# Designing a minibinder against a helix-turn-helix protein

The target is a helix-turn-helix domain-containing protein from Actinomycetes; the sequence used may be just one of its domains. Its site is a largely helical surface, bordered by loops and rich in lysine and arginine. All structures and outcomes here come from computation, and none has been measured.

Target sequence: MLSADEVAELVEAYRRGATELSLARKFGVHRRTVDRHLERAGVAKRPVVKMTPARVEQAIELYEQGLSTNQIGKKFGISGSTVWKALKRAGIQMRAPVAR

Starting binder, 71 residues: SNMTPAQLVKKYEKEMKPVLKKLSKYYSQATIDEYMTDLVEMMASGEPDWPEMAADMVMEYEDELEDLENQ

Backbone model:
Amino acid sequence: MLSADEVAELVEAYRRGATELSLARKFGVHRRTVDRHLERAGVAKRPVVKMTPARVEQAIELYEQGLSTNQIGKKFGISGSTVWKALKRAGIQMRAPVAR
Amino acid sequence: SNMTPAQLVKKYEKEMKPVLKKLSKYYSQATIDEYMTDLVEMMASGEPDWPEMAADMVMEYEDELEDLENQ
């Protein structure tokens, strides 16, 4: 169970762009609990953006400019995992880890 | 104080398995295999925030499962 201070921190982190799941992991609660706290705080949830072909093309351009899929996801209001999967399926060679 | 990358990979694979087992009631094995492959490949990629993204994948499939079970 989160304290009032922890709930306030969670809400502020969401407003600054943190995802619900990152908050669930940080505070040791399920995402539904995060969702409930945001609702109780009156926070308007960010819209879910669908990955249309046009948005995939935009994502490809941003990725080739050097943005990570998480950064692209923040621009679109969606998870970086959704962007990563969309680029992979579009045939993009995803960047490899830096050796060392 | 935090988990190693190898420990995090193991963690998210373990978390994903029961979600995918439940999703297998609704989806083909090919789809289930693709979902696990996506997680494993993304965690092995160059994405700097891959631990957050792995957590997101698990959550997104949990949400998908909940939607399917509430139809």
């Amino acid at each position: 169970m989160l304290s009032a201070d922890e709930v306030a921190e969670l809400v502020e982190a969401y407003r600054r762009g943190a995802t619900e799941l990152s908050l669930a992991r940080k505070f040791g609660v399920h995402r539904r609990t995060v969702d409930r706290h945001l609702e109780r705080a009156g926070v308007a949830k960010r819209p879910v953006v669908k990955m249309t072909p046009a948005r995939v093309e935009q994502a490809i351009e941003l990725y080739e400019q050097g943005l990570s899929t998480n950064q692209i996801g923040k621009k679109f209001g969606i998870s970086g995992s959704t962007v990563w999967k969309a680029l992979k399926r579009a045939g993009i060679q995803m960047r490899a880890p830096v050796a060392r | 104080s935090n988990m190693t990358p190898a420990q995090l990979v193991k963690k998210y694979e373990k978390e994903m398995k029961p979600v995918l087992k439940k999703l297998s009631k609704y989806y083909s094995q090919a789809t289930i295999d693709e979902y696990m492959t996506d997680l494993v490949e993304m965690m092995a990629s160059g994405e700097p925030d891959w631990p957050e993204m792995a957590a997101d994948m698990v959550m997104e499939y949990e949400d998908e499962l909940e939607d399917l079970e509430n139809q």

In the starting model, binder helix 2 faces target Trp84, Lys85, Lys88 and Arg89. The following loop, binder residues 45 to 49, meets target Ser68, Thr69, Asn70 and Arg95. Binder helix 3 runs past target Ser79, Gly80 and Ser81 toward Leu21 and Arg31.

Mutations are always in the binder. Each variant is made from, and compared with, the reference: the best design so far, initially the starting binder.

## Helix 2 and its neighbors

How does p.Ala44Gly/p.Ser45Thr/p.Glu60Gln/p.Tyr61Phe compare with the starting binder?

Prediction: The calculation strongly disfavors it and finds no reliable binding position. In the reference, binder Glu60 hydrogen-bonds to target Ser79 and Ser81, and binder Tyr61 to target Lys85. Losing the glutamate's charge and the tyrosine's hydroxyl may matter, but the four mutations cannot be separated.

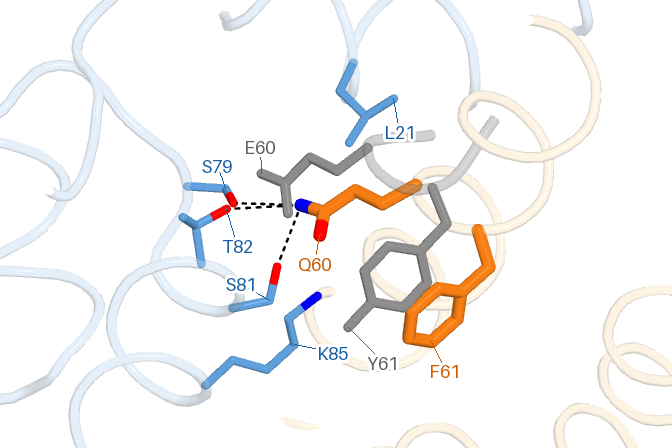
Close-up of p.Glu60Gln/p.Tyr61Phe near target Ser79, Ser81 and Lys85, with old side chains gray, new ones orange and target residues blue. Dashes in these pictures mark polar contacts in a single prediction; the discussion ignores those that don't recur across predictions.

What does p.Glu47Lys do in the loop?

Prediction: This variant is far less likely to bind, by the model. Binder Glu47 hydrogen-bonds to the backbone and side chain of target Thr69 and rests against Trp84, whereas lysine only grazes them. The binder shifts, losing its hold on target Ser68 and Arg95, and new contacts with target Lys45 and Pro47 do not compensate. Lysine's amine cannot accept hydrogen bonds as a carboxylate does, which probably contributes.

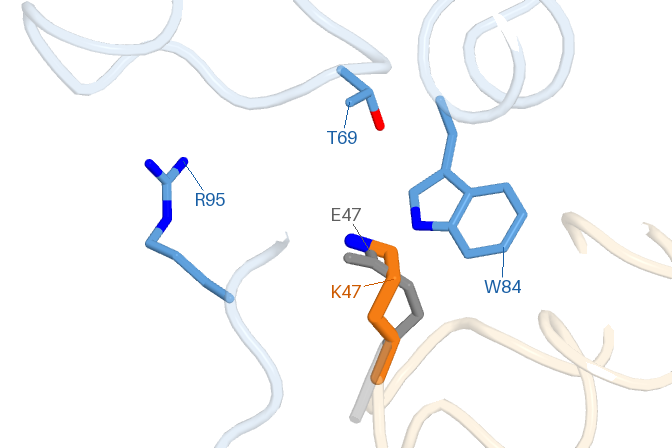
The p.Glu47Lys mutation beside target Thr69, Trp84 and Arg95.

How does p.Asp38Gln fare in helix 2?

Prediction: It ranks worse. Glutamine still lies against target Lys85 but lacks the aspartate's salt bridge to target Arg89, and binder Glu34 stops packing on that arginine. New salt bridges from binder Glu52 and Asp56 to target Arg25 do not make up the difference.

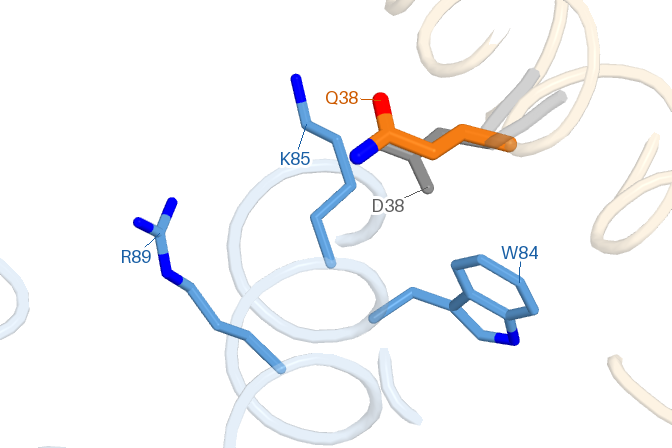
The p.Asp38Gln mutation with target Trp84, Lys85 and Arg89.

What follows from p.Glu41Asp/p.Ala44Met/p.Ser45Thr/p.Glu47Gly, where helix 2 meets the loop?

Prediction: It ranks far worse, with no dependable model of the complex. Binder Glu41 normally lies on target Trp84 and pairs with Lys88. Shortening it may put those out of reach, while glycine at binder position 47 has no side chain to offer target Thr69. Either could contribute.

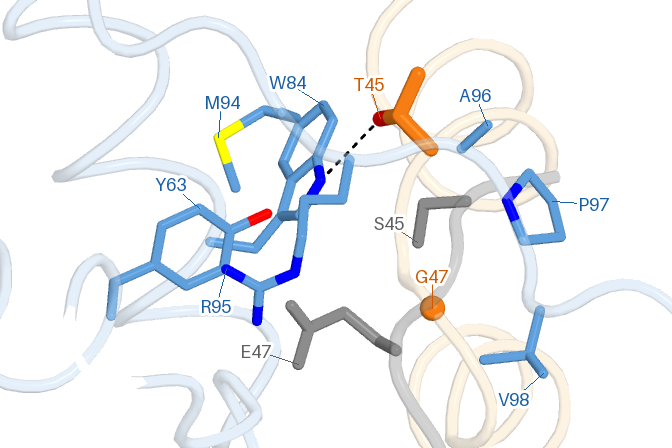
The p.Ser45Thr/p.Glu47Gly mutations near target Trp84, Arg95 and Pro97.

And p.Asp38Glu, which lengthens a helix 2 acid by one carbon?

Prediction: The calculation disfavors it. Glutamate keeps the contact with target Lys85 and the salt bridge to Arg89, and the bridges to target Arg25 appear again. However, binder Glu34 no longer packs on Arg89, and binder Tyr61 loses its hydrogen bond to Lys85. Since both longer replacements rank worse, aspartate's short reach seems to matter, and charge alone is not enough.

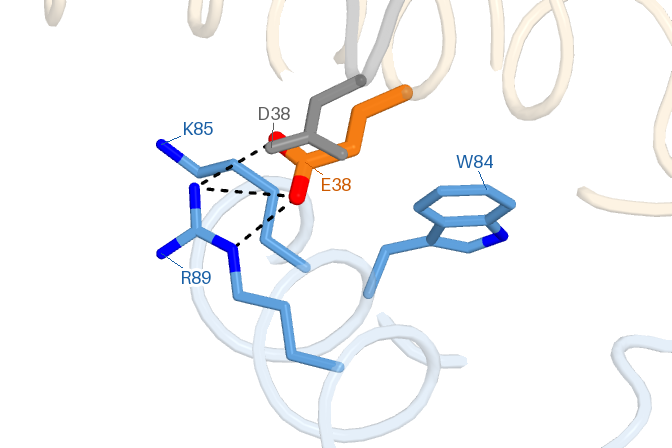
The p.Asp38Glu mutation with target Trp84, Lys85 and Arg89.

## Helix 3 and the loop leading into it

Where does p.Glu34Asp/p.Met57Trp/p.Met59Glu/p.Glu66His rank?

Prediction: Far worse, and the model cannot place it with confidence. Binder Met57 fits against target Ser81 and Lys85, where a rigid tryptophan may be too bulky. Binder Met59 covers target Leu21, a poor partner for a charged glutamate. Shortening binder Glu34 could also strain its salt bridge to target Arg89.

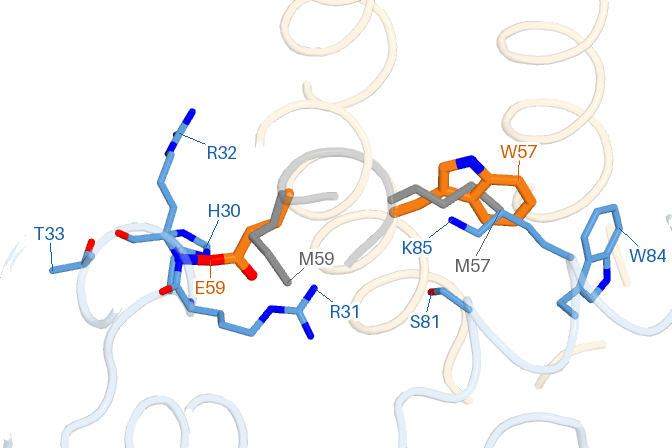
The p.Met57Trp/p.Met59Glu mutations with target Arg31, Ser81, Trp84 and Lys85.

What is the effect of p.Ala30Ser/p.Asp49Gly/p.Asp56Met/p.Glu66Asp?

Prediction: The variant is strongly disfavored. Binder Asp49 hydrogen-bonds to target Asn70, which glycine merely brushes, and the backbone bond from binder Gly46 to target Arg95 disappears. Binder Met56, like the aspartate it replaces, hardly reaches target Ser79 and Ser81. A loosened loop is a plausible cause, though no mutation is isolated.

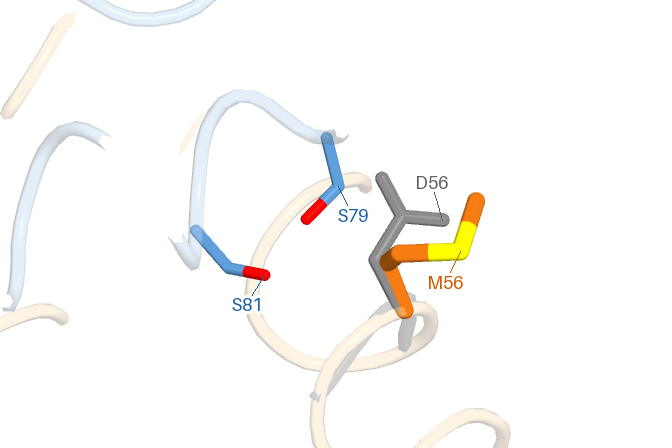
The p.Asp56Met mutation beside target Ser79 and Ser81.

How does p.Glu47Lys/p.Met53Gln/p.Asp56Ser/p.Glu66Met perform?

Prediction: By the model, binding is much less likely, and no trustworthy placement emerges. Binder Met53, which lies on target Gly80 and Trp84, is replaced along with the glutamate that bonds to target Thr69. Because p.Glu47Lys is very costly alone, this result says little about the other mutations.

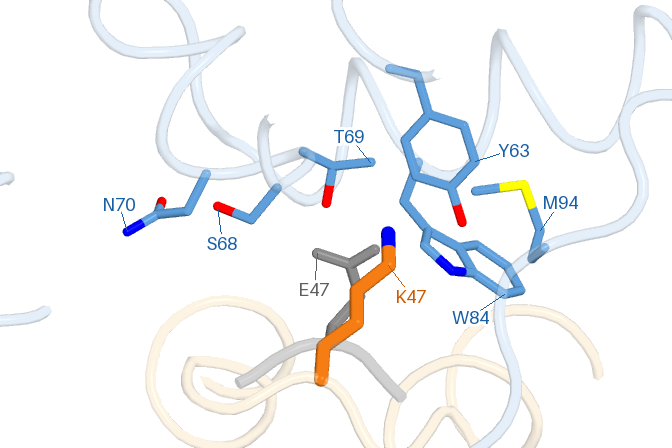
The p.Glu47Lys mutation among target Ser68, Thr69, Asn70 and Trp84.

What about p.Tyr12Leu/p.Asp49Glu/p.Ala55Glu/p.Asp63Glu?

Prediction: It ranks far worse. Binder Glu49 preserves the hydrogen bond to target Asn70, while binder Glu63 touches target Arg31 without the former salt bridge. Binder position 55 loses a faint contact with target Arg25, and position 12 has no lasting target contact either way. These modest changes do not explain so large a drop.

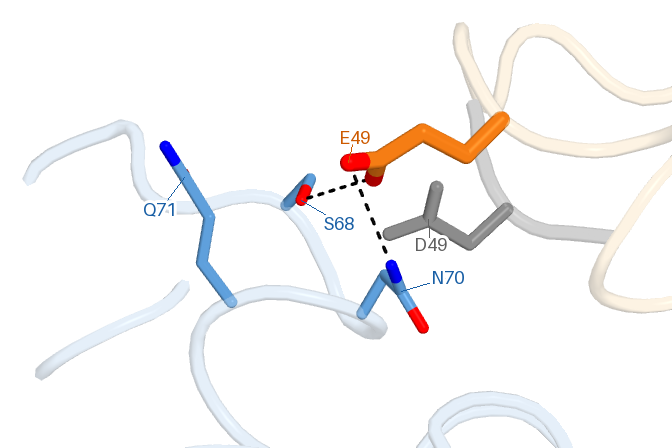
The p.Asp49Glu mutation near target Ser68, Asn70 and Gln71.

How does the calculation judge p.Gly46Pro/p.Met53Gln/p.Ala55Gln/p.Asp63Trp?

Prediction: It favors this variant, which becomes the reference with all four mutations. Binder Trp63 trades a salt bridge to target Arg31 for broad packing across Glu20, Leu21, Ala24 and Arg31. Binder Gln53 gives up target Trp84 but stays on Gly80 and hydrogen-bonds to Thr69, while binder Gln55 settles against target Arg25.

Binder Pro46, which has no backbone NH, packs on target Arg95 in place of glycine's hydrogen bond and may stiffen the loop. The target's tail is also engaged: binder Ala44 forms a backbone bond with target Val98, and binder Val9 and Met43 contact target Arg100. This comparison cannot divide the credit among the mutations.

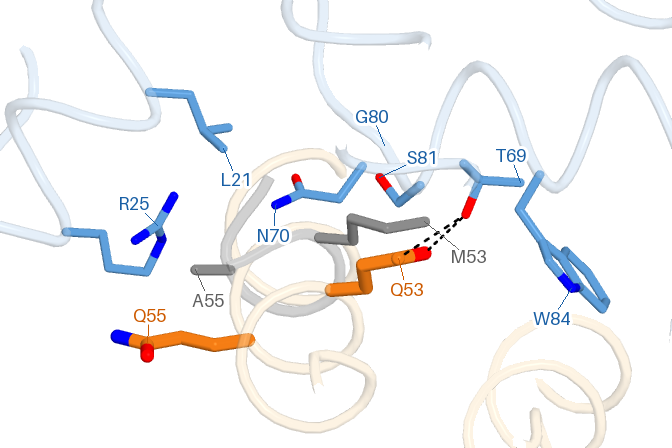
The p.Met53Gln/p.Ala55Gln mutations with target Arg25, Thr69, Gly80 and Trp84.

## Around the binder loop and the target's tail

What happens with p.Ala6Asp/p.Met43Asn/p.Pro46Met/p.Glu47Gln?

Prediction: It ranks worse than the new reference. There, binder Glu47 lies against target Ser68 and forms a salt bridge with Arg95; neutral glutamine makes only glancing contacts. Binder Met46 moves over to target Pro97, and the backbone bonds to target Val98 and Arg100 are lost. A weaker hold on the tail may outweigh added packing on target Ser81 and Trp84.

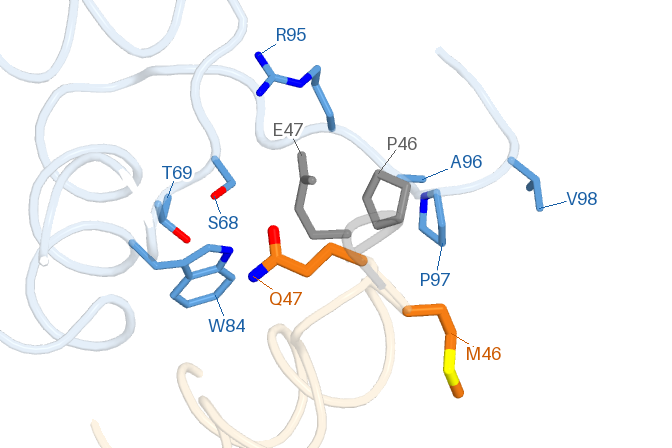
The p.Pro46Met/p.Glu47Gln mutations near target Ser68, Thr69, Arg95 and Pro97.

How is p.Pro46Gly/p.Glu47Asp/p.Trp63Glu/p.Asp67Glu rated?

Prediction: The calculation strongly disfavors it. Binder positions 46 and 47 both leave target Arg95, with the shorter Asp47 lying on target Pro97 instead. Neither new glutamate holds the target, so the tryptophan's packing and the salt bridge from binder Asp67 to target Arg31 are gone. The binder shifts to contact target Lys45 and Pro47, perhaps because two separate anchors weaken together.

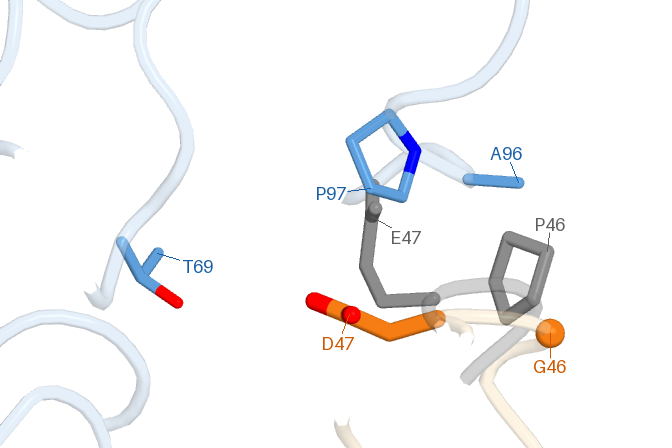
The p.Pro46Gly/p.Glu47Asp mutations with target Thr69, Ala96 and Pro97.

What comes of p.Glu34Asp/p.Ala44Phe/p.Glu52Leu/p.Asp56Lys?

Prediction: It is far less likely to bind, according to the model, which settles on no clear arrangement. In the reference, binder Glu52 and Asp56 both form salt bridges with target Arg25. Leucine removes one charge and lysine reverses the other, probably repelling the arginine. Phenylalanine at binder position 44 may also crowd target Pro97 and Val98.

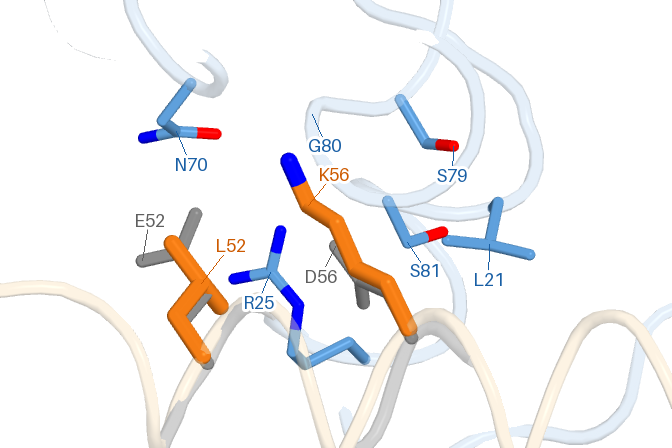
The p.Glu52Leu/p.Asp56Lys mutations near target Leu21, Arg25 and Asn70.

How does p.Met43Gln/p.Ala44Val/p.Pro46Phe/p.Glu47Ile compare?

Prediction: It ranks far worse. Binder Ile47 touches target Arg95 but cannot form a salt bridge, and binder Phe46 only skims target Ala96. Binder positions 43 and 44 lose their backbone bonds to the tail, and Val9, Ser45 and Trp50 all let go of target Arg100. Hydrophobic bulk seems a poor substitute for these polar contacts.

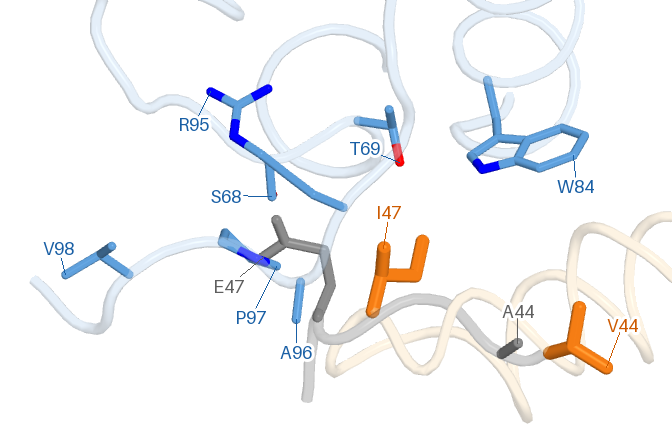
The p.Ala44Val/p.Glu47Ile mutations with target Ser68, Arg95, Pro97 and Val98.

What does p.Met42Leu do in helix 2?

Prediction: It ranks better and is carried forward in the reference. Leucine packs on target Trp84, as methionine does. Elsewhere, binder Gln53 gains a hydrogen bond to the backbone of target Gly80, while binder Glu60 loses one to target Thr82. The branched, less flexible leucine may fit the ring more snugly, though the contacts alone do not explain the gain.

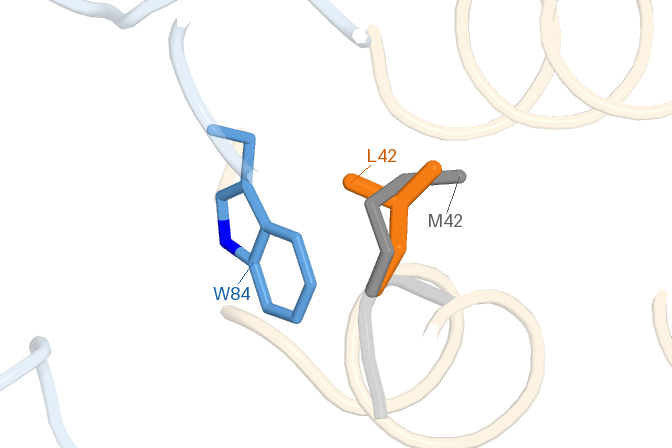
The p.Met42Leu mutation beside target Trp84.

## The loop and both flanking helices

How does p.Glu47Lys fare in this reference?

Prediction: It is strongly disfavored, and no credible complex is found. Binder Glu47 here combines hydrogen bonds to target Thr69, packing on Trp84 and a salt bridge to Arg95. Lysine would bring like charges together, a likely reason for the loss. The single mutation is thus very costly in both backgrounds tested.

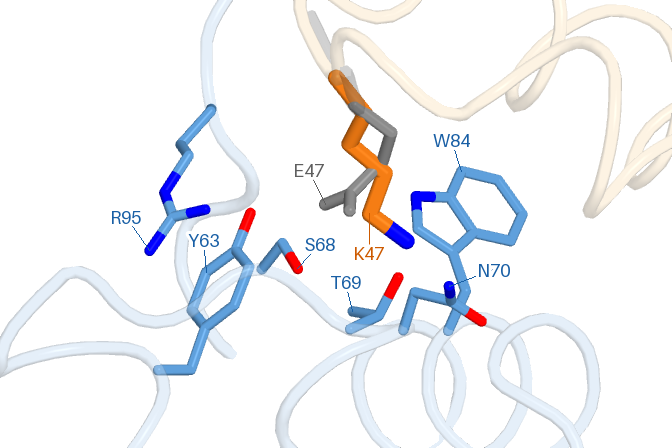
The p.Glu47Lys mutation among target Thr69, Trp84 and Arg95.

What is the outcome for p.Glu34Lys/p.Glu47Arg/p.Asp56Ser/p.Glu60Tyr?

Prediction: Binding is far less likely by the model, and the binder's placement is uncertain. The replaced acids form salt bridges with target Arg89, Arg95, Arg25 and Lys85, respectively. Turning two positive and two neutral probably spoils the charge match across this basic surface.

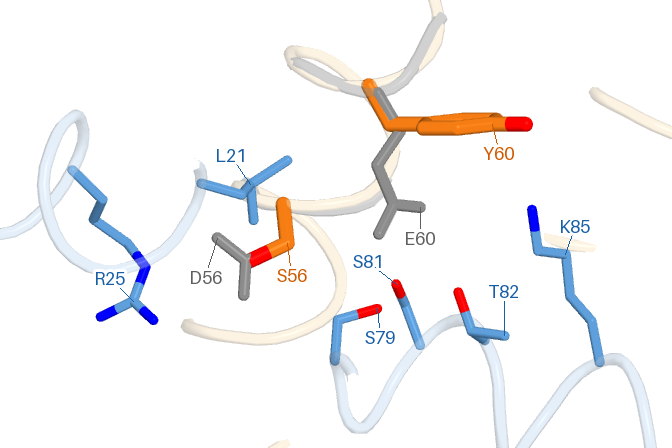
The p.Asp56Ser/p.Glu60Tyr mutations near target Leu21, Arg25, Ser81 and Lys85.

What about p.Trp63Asp, restoring the starting residue in helix 3?

Prediction: The variant ranks worse. Aspartate regains its salt bridge to target Arg31, and binder Glu66 and Asp67 pick up target Arg32. But the packing on target Glu20, Leu21 and Ala24 disappears, along with some packing on Arg25 and binder Glu47's bridge to target Arg95. This single change supports a contribution from tryptophan itself, probably because its broad ring covers nonpolar surface that aspartate cannot.

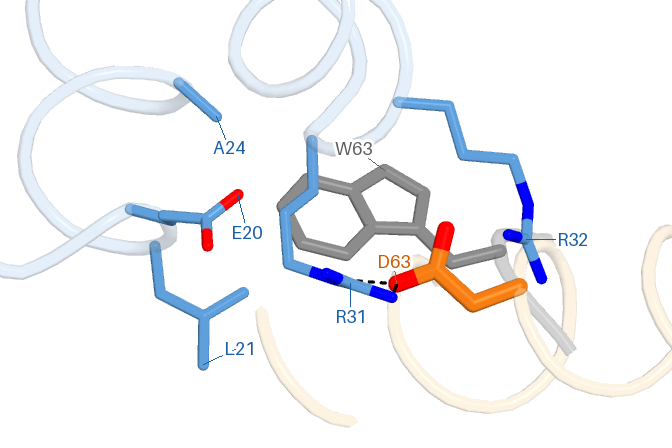
The p.Trp63Asp mutation with target Glu20, Leu21, Ala24 and Arg31.

Where does p.Pro5Asn/p.Glu34Leu/p.Glu41Tyr/p.Tyr61Phe stand?

Prediction: The calculation strongly disfavors it and yields no convincing binding position. Binder Pro5 is only at the fringe of the interface. The other mutations remove the groups that bond to target Arg89, Lys88 and Lys85, which suggests these neighboring charges need polar partners.

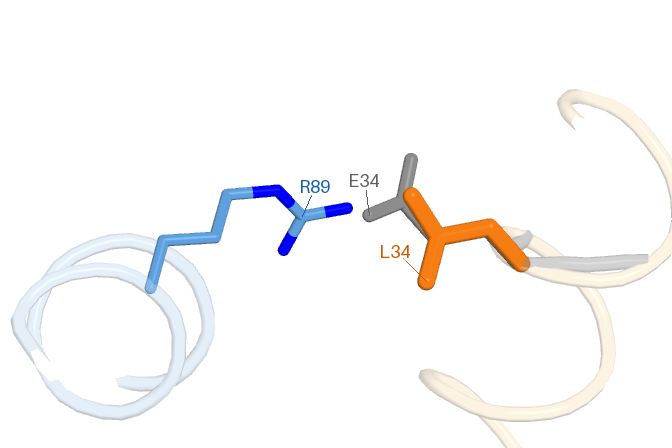
The p.Glu34Leu mutation beside target Arg89.

## What the predictions favor at this interface

The best design carries p.Met42Leu/p.Gly46Pro/p.Met53Gln/p.Ala55Gln/p.Asp63Trp. It ranks far better than the starting binder, and its interface is predicted with confidence.

Final binder: SNMTPAQLVKKYEKEMKPVLKKLSKYYSQATIDEYMTDLVELMASPEPDWPEQAQDMVMEYEWELEDLENQ

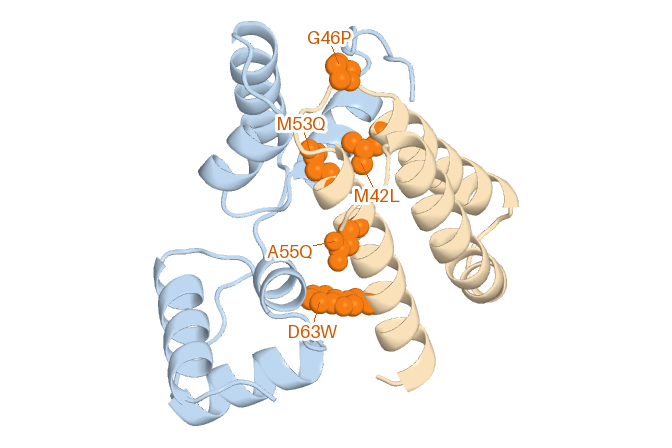
The whole final complex, with the target pale blue, the binder pale orange and side chains that differ from the start as orange spheres.

The predictions favor acids facing the target's basic residues, with nonpolar packing at selected spots. Single mutations give the clearest evidence for four binder positions. Glu47 serves target Thr69 and Arg95, and a short acid, Asp38, sits beside target Lys85, Lys88 and Arg89. Leu42 packs on target Trp84, and the large aromatic Trp63 spans target Glu20, Leu21, Ala24 and Arg31.

Other preferences are less certain because they rest on modelled contacts and combined mutations. Binder Glu34, Glu41, Glu52, Asp56 and Glu60 supply salt bridges, while Asp49, Gln53 and Tyr61 supply hydrogen bonds. Binder Gln55, Met57 and Met59 add packing, and a small Ala44 with Pro46 appears to suit the target's tail.

The calculations argue against positive charge at binder position 47, a longer side chain at 38 and a small acid at 63. More tentatively, they disfavor bulk at 44 and the removal of acids that pair with the target's lysines and arginines.